Editing a minibinder against a response regulator receiver protein

The target was a response regulator receiver protein from Pseudomonadota.

Target sequence: MKNVLLIEDSPDDIELAVLAFKRMNSDDHLVVVEDGQAALDYLFAKGEYRERKADRLPNLILMDLNLPKVGGLDVLKQMRASETTNHIPVVILSTSDEDKDIRNGYKLGANSFVRKPVDFNEFVQVMKQVQEYWLGVNTHPTPLAGPQ

Starting binder sequence: SPRPVSAEKVKRIFRLHREISETGDVDAMAEILDLLREVKASGDTRLYDDIMRALRNNDPALEEYIIGQVQ

Modelled complex:
Amino acid sequence: MKNVLLIEDSPDDIELAVLAFKRMNSDDHLVVVEDGQAALDYLFAKGEYRERKADRLPNLILMDLNLPKVGGLDVLKQMRASETTNHIPVVILSTSDEDKDIRNGYKLGANSFVRKPVDFNEFVQVMKQVQEYWLGVNTHPTPLAGPQ
Amino acid sequence: SPRPVSAEKVKRIFRLHREISETGDVDAMAEILDLLREVKASGDTRLYDDIMRALRNNDPALEEYIIGQVQ
């Protein structure tokens, strides 16, 4: 069982993603945070997430770029600068494929940039492909907290 | 076979439901009913059922009223 963190501020987009996640029949846990500060607090076990268990660190992050408080690119920059979070796959989900946003996401260490499909069933398929690859096919580095 | 349902339509249903639940917006009621009828008419019965279950989780009394109007 894997932990997926969704970072999304729009209640409507959250409901859509939750609906898609349920349709995939995944055994994985979906955790939702609603702004960039909450994302940082969850990732670094601070603030309201100070009791977050070590085994609940995400195995995959799905992130919107346009987040209140702390923007998505800034979240990405901060997590890549920390040894405890710099290995976590980050997939940016966007309604836009503007070249500038794509370039900035990859420059700051995004693993993938995915344009959200217009059709709901295609969206479910994209979500499934993203999760199957990053949680099942991709080789994950050994956690740094263990022996070296 | 079911016809495609846009992600934007699904999102609009959730937005309208929340607006009605929070403010009692009667104009939003007519629009959400039309959208739900369109989803039902698409033939994707699983999507329709999943949407209605999510609406019930958010506001059971409002969802019960909506079910009666969509039928």
């Amino acid at each position: 069982m894997k932990n997926v963190l969704l970072i999304e501020d729009s209640p409507d987009d959250i409901e859509l993603a939750v609906l898609a996640f349920k349709r995939m029949n995944s055994d994985d846990h979906l955790v939702v945070v609603e702004d960039g500060q909450a994302a940082l607090d969850y990732l670094f076990a601070k603030g309201e997430y100070r009791e977050r268990k070590a085994d609940r660190l995400p195995n995959l992050i799905l992130m919107d770029l346009n987040l209140p408080k702390v923007g998505g690119l800034d979240v990405l920059k901060q997590m890549r600068a920390s040894e405890t979070t710099n290995h976590i796959p980050v997939v940016i989900l966007s309604t836009s494929d503007e070249d500038k946003d794509i370039r900035n996401g990859y420059k700051l260490g995004a693993n993938s940039f995915v344009r959200k499909p217009v059709d709901f069933n295609e969206f479910v398929q994209v979500m499934k492909q993203v999760q199957e690859y990053w949680l099942g096919v991709n080789t994950h580095p050994t956690p740094l907290a263990g022996p070296q | 076979s079911p016809r495609p349902v846009s992600a934007e339509k699904v999102k609009r249903i959730f937005r309208l439901h929340r607006e009605i639940s929070e403010t009692g917006d009667v104009d939003a009621m007519a629009e959400i009913l039309d959208l739900l009828r369109e989803v039902k008419a698409s033939g994707d019965t699983r999507l329709y059922d999943d949407i209605m279950r999510a609406l019930r989780n958010n506001d059971p009394a409002l969802e019960e009223y909506i079910i009666g109007q969509v039928q």

All structures and outcomes below come from a structural model and are plausible predictions, not measurements.

Step 1. R18N replaced a helix 1 arginine of the binder that lay against the target's Pro11 and formed a salt bridge with its Asp12. Predicted binding was greatly reduced, and the starting design remained the baseline. The variant could not be placed reliably, probably because a short, neutral asparagine cannot replace that ion pair.

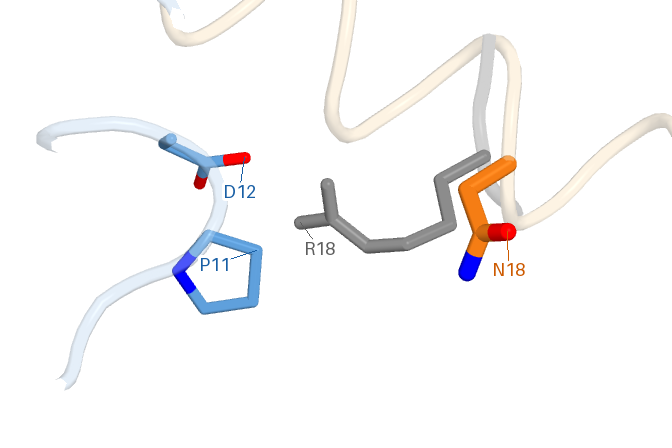
R18N overlaid on the earlier design's pose near target Pro11 and Asp12, with the old side chain gray, the new one orange and target residues blue. In every panel, a dashed line is a polar contact in that particular model; some don't hold up in repeat predictions, and the text doesn't count them.

Step 2. R46E reversed the charge of a helix 3 residue resting against the target's Arg23. Predicted binding was essentially unchanged, so the edit was not kept. The glutamate held the contact and added a salt bridge to Arg23, but exposed ion pairs may barely repay the cost of shedding water.

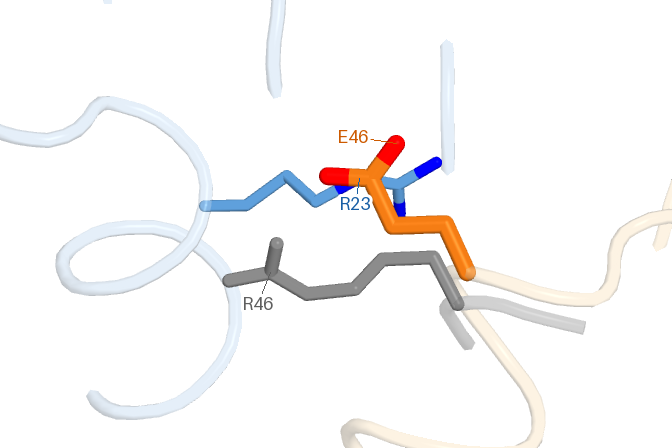
R46E beside target Arg23.

Step 3. V5I changed a loop residue whose backbone hydrogen-bonded to the target's Asp119 and Phe120, while R18G removed the arginine paired with target Asp12. The predicted effect was negative, and the baseline stood. No dependable binding mode emerged. Given step 1, losing the binder's Arg18 was the likelier cause, although V5I was never tested alone.

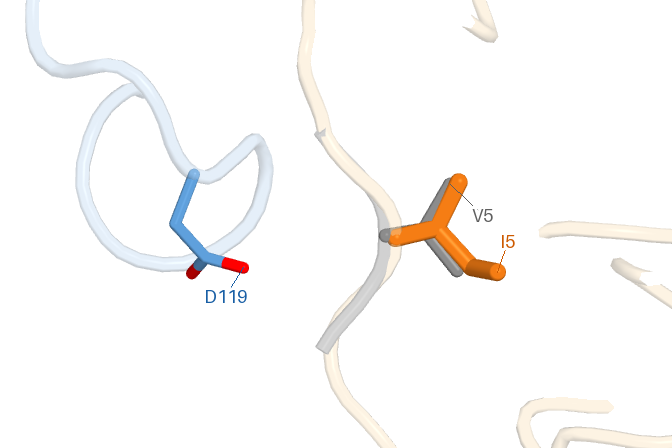
V5I beside target Asp119.

Step 4. N58K replaced a helix 3 asparagine that hydrogen-bonded to the target's Glu15. By the model, this design was more likely to bind, and it became the baseline. The lysine lay along Glu15 and formed a salt bridge with it, so a longer, positive side chain presumably suited this acidic spot.

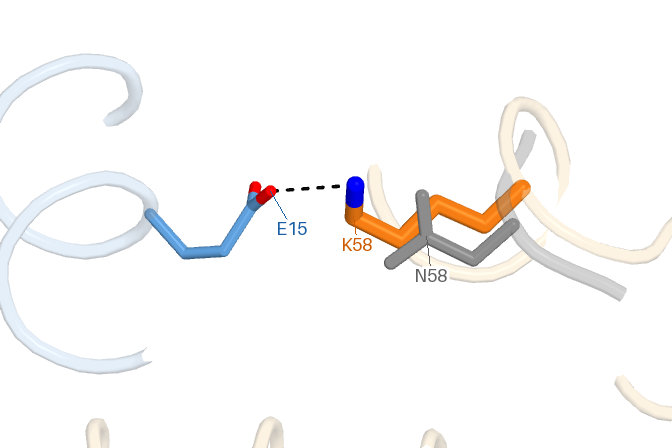
N58K beside target Glu15.

Step 5. K11Y was combined with R46E. The binder's Lys11 had touched target Asp12, Asp13 and Leu16, pairing with Asp13, while its Arg46 sat against the like-charged target Arg23. The edits were predicted to destabilize the complex severely and were dropped. The binder's position became uncertain. Since R46E had been neutral earlier, suspicion fell on the tyrosine, which put a bulky, uncharged ring beside two carboxylates.

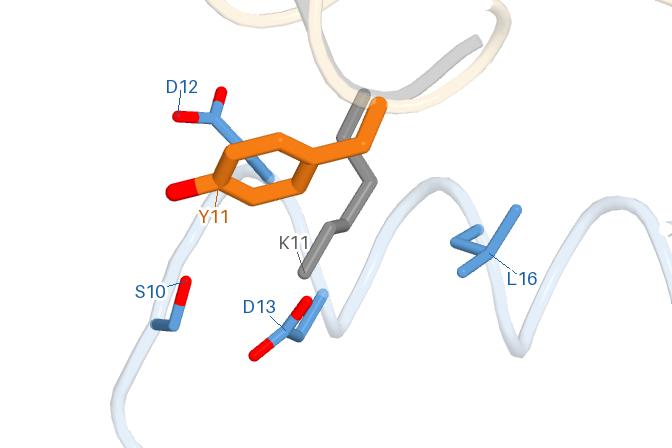
K11Y among target Ser10, Asp12, Asp13 and Leu16.

Step 6. I51Q and A54L altered helix 3, where the binder's Ile51 only grazed target Leu19 and its Ala54 made no lasting contact. The model judged this variant far less likely to bind, and it was discarded. It had no trustworthy placement, which such sparse contacts do not explain. The edits may have disturbed the binder's own packing.

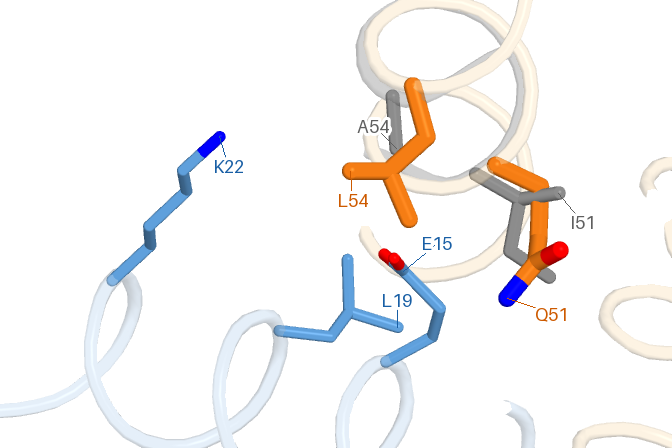
I51Q and A54L overlaid on the earlier design's pose near target Glu15, Leu19 and Lys22.

Step 7. F14L changed a helix 1 residue lying against target Glu15, and D50E lengthened a helix 3 residue paired with target Arg23. Predicted binding was improved, and both edits entered the baseline. The leucine still touched Glu15, while the glutamate kept the salt bridge and also nestled against Arg23, perhaps through its extra reach. Elsewhere, the binder's Arg18 gained a salt bridge to Glu15, and its Asp44 lost one to Arg23. Neither edit could be credited separately.

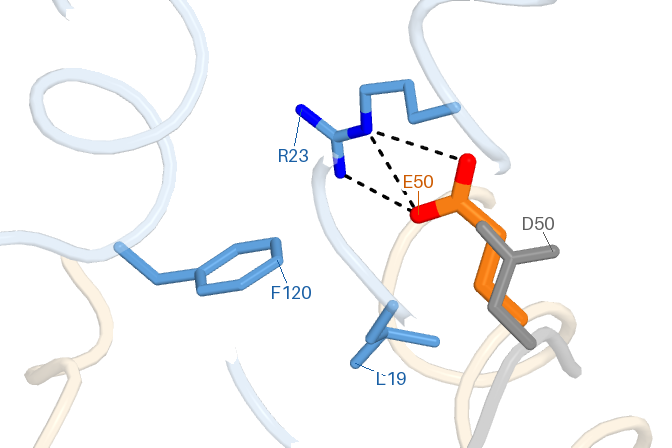
D50E near target Leu19, Arg23 and Phe120.

Step 8. A7I enlarged a helix 1 alanine that shared a backbone hydrogen bond with target Val118, and N57E changed a helix 3 residue that just brushed target Lys22. The pair was predicted to stabilize the complex greatly and was carried forward. The isoleucine kept the hydrogen bond and settled among target Leu16, Val118, Phe120 and Phe123, while the glutamate formed a salt bridge with Lys22. Burying a hydrophobic patch and complementing a charge could both have contributed.

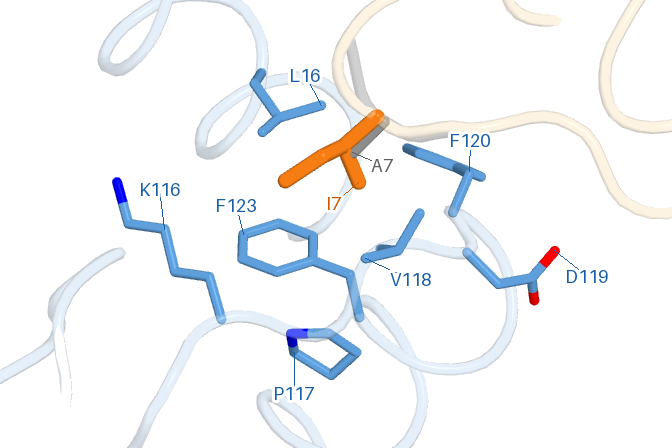
A7I near target Leu16, Val118, Phe120 and Phe123.

Step 9. K11N removed the lysine spanning target Asp12, Asp13 and Leu16, and L14R replaced the leucine against target Glu15. The predicted effect was strongly negative, leaving the baseline as it was. The model found no convincing complex. Losing the salt bridge to Asp13 would fit step 5, but the arginine might also have crowded the interface.

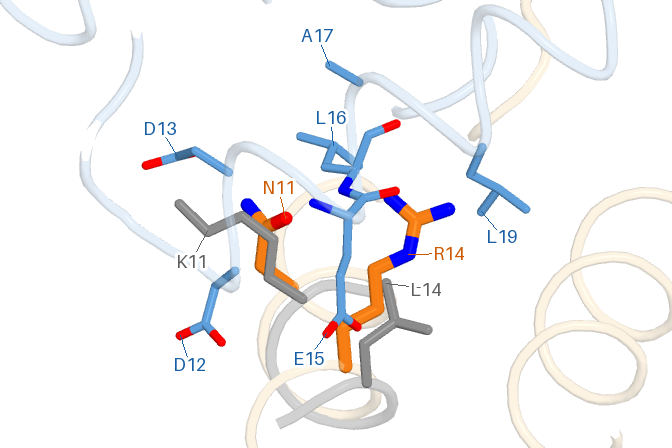
K11N and L14R overlaid on the earlier design's pose near target Asp12, Asp13, Glu15 and Leu16.

Step 10. I51P changed the residue skimming target Leu19, and E57A removed the carboxylate paired with target Lys22. Predicted binding was sharply reduced, and neither edit was kept. No reliable arrangement was found. Proline probably distorted helix 3, on top of the lost salt bridge. As with glutamine in step 6, it also displaced an isoleucine that may support the fold.

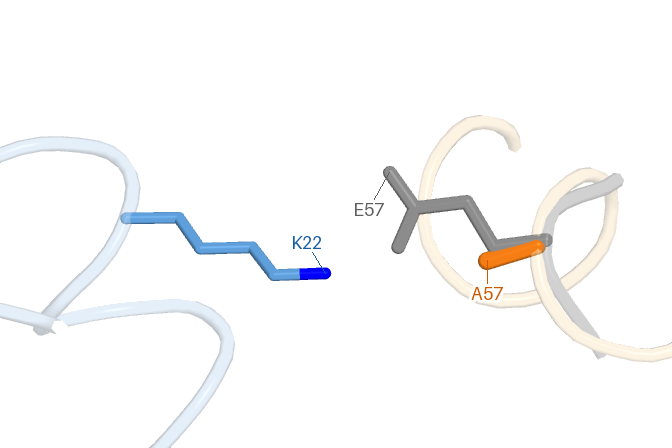
E57A overlaid on the earlier design's pose beside target Lys22.

Step 11. D44H replaced a loop aspartate hydrogen-bonded to target Asn121, and K58Y replaced the lysine that by now had only a faint contact with target Glu15. This variant was much less likely to bind, by the model, and was set aside. The histidine preserved the hydrogen bond, while the tyrosine made no persistent contact. These small changes do not account for so large a drop, though both edits removed a charge complementary to the nearby surface.

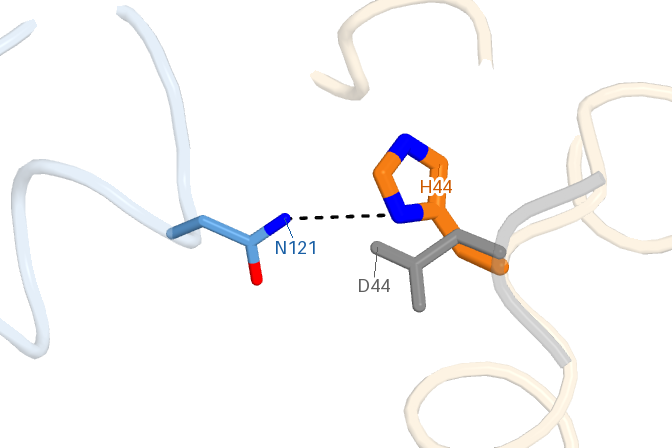
D44H beside target Asn121.

Step 12. V5F and S6P changed the binder's N-terminal loop, where Val5 made backbone hydrogen bonds to target Asp119 and Phe120, and Ser6 lightly touched target Val118, Asp119 and Phe120. The predicted effect was negative, so the baseline stayed. All those contacts survived, and the binder's Pro4 gained one with Asp119. The contacts therefore offered no explanation, though proline might have strained the loop.

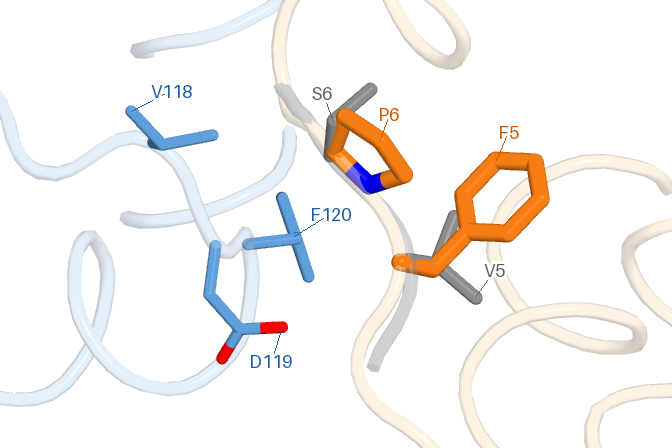
V5F and S6P along target Val118, Asp119 and Phe120.

Step 13. I7S replaced the isoleucine seated among target Leu16, Val118, Phe120 and Phe123. The edit was predicted to destabilize the complex markedly and was rejected. The binder lost any well-defined placement, probably because a small, polar serine left the hydrophobic patch unfilled. This supported a role for Ile7 in the gain at step 8, without showing how much N57E had added.

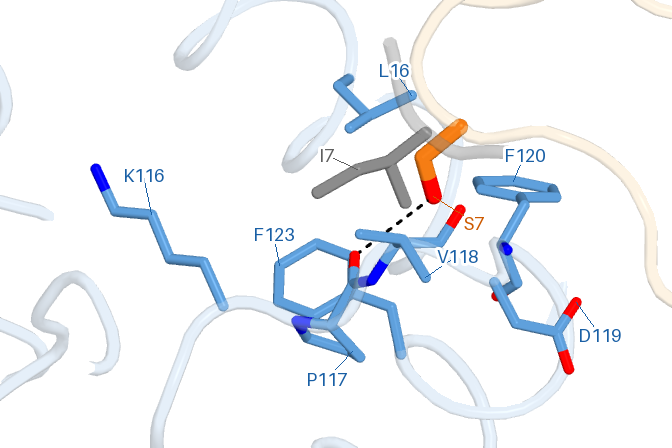
I7S near target Leu16, Val118, Phe120 and Phe123.

Step 14. E50M exchanged the glutamate that lay against target Arg23 and paired with its charge. Predicted binding was reduced, and the glutamate was retained. Methionine touched more of the target, reaching Leu19, Lys22 and Arg23, but could not form the salt bridge. Charge apparently mattered more here than breadth of contact.

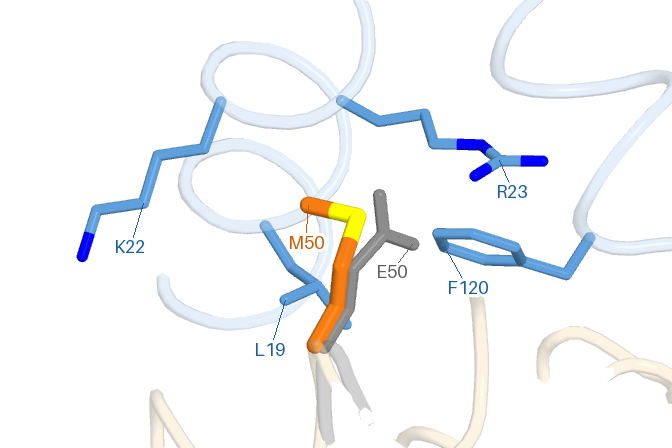
E50M near target Leu19, Lys22, Arg23 and Phe120.

Step 15. S6E altered the serine in glancing contact with target Val118, Asp119 and Phe120, and R15S removed a helix 1 arginine that touched and formed a salt bridge with target Asp12. By the model, binding became far less likely, and the baseline held. The variant could not be positioned with confidence. Either the lost ion pair or a new negative charge near Asp119 could have been responsible.

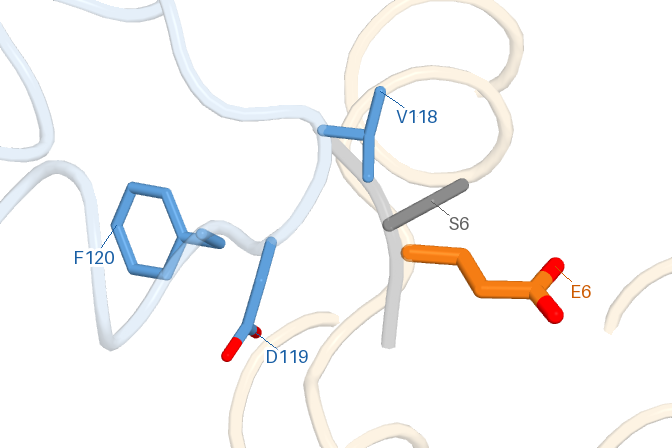
S6E near target Val118, Asp119 and Phe120.

Step 16. L14R changed the leucine against target Glu15, and R18N removed the arginine now bridging target Asp12 and Glu15. The predicted effect was heavily negative, and both edits were dropped. No credible complex emerged. R18N alone had been very damaging in step 1, so arginine at position 14 evidently did not compensate, although its own effect remained unknown.

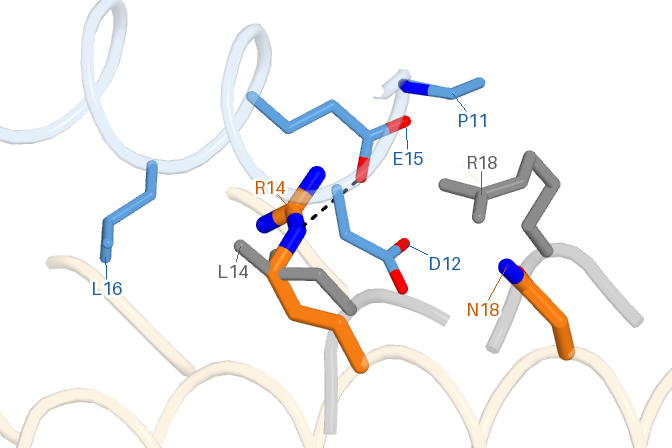
L14R and R18N near target Pro11, Asp12, Glu15 and Leu16.

The best design was the baseline from step 8, carrying A7I, F14L, D50E, N57E and N58K. Its interface was modelled with confidence, and its predicted binding was greatly improved over the start.

Final binder sequence: SPRPVSIEKVKRILRLHREISETGDVDAMAEILDLLREVKASGDTRLYDEIMRALREKDPALEEYIIGQVQ

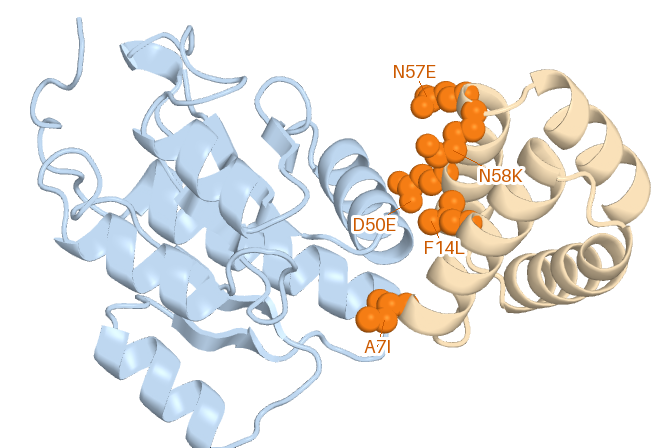
The whole final complex, with the target pale blue, the binder pale orange and the side chains that differ from the start as orange spheres.

The predictions favor a hydrophobic anchor flanked by complementary charges. Binder position 7 wants a substantial nonpolar side chain, such as isoleucine, against target Leu16, Val118, Phe120 and Phe123, with binder Val10 and Leu47 covering the same patch. Backbone hydrogen bonds from binder positions 5 and 7 hold the adjacent target loop, and binder Asp44 reaches target Asn121.

Facing the target's acidic Asp12, Asp13 and Glu15, the model favors long, positive side chains at binder positions 11, 15 and 18, with the clearest evidence for Arg18. Leucine fits at position 14, and lysine helped at 58, although its salt bridge later faded. Facing the target's basic Lys22 and Arg23, glutamates suit binder positions 57 and 50, while position 46 tolerated either charge.

The predictions argue against a small, polar residue at 7, against stripping the positive charges from helix 1, and against trading the salt bridge at 50 for nonpolar contact. Replacing Ile51 or putting proline at 6 also looks risky, though those edits were only tested in combination.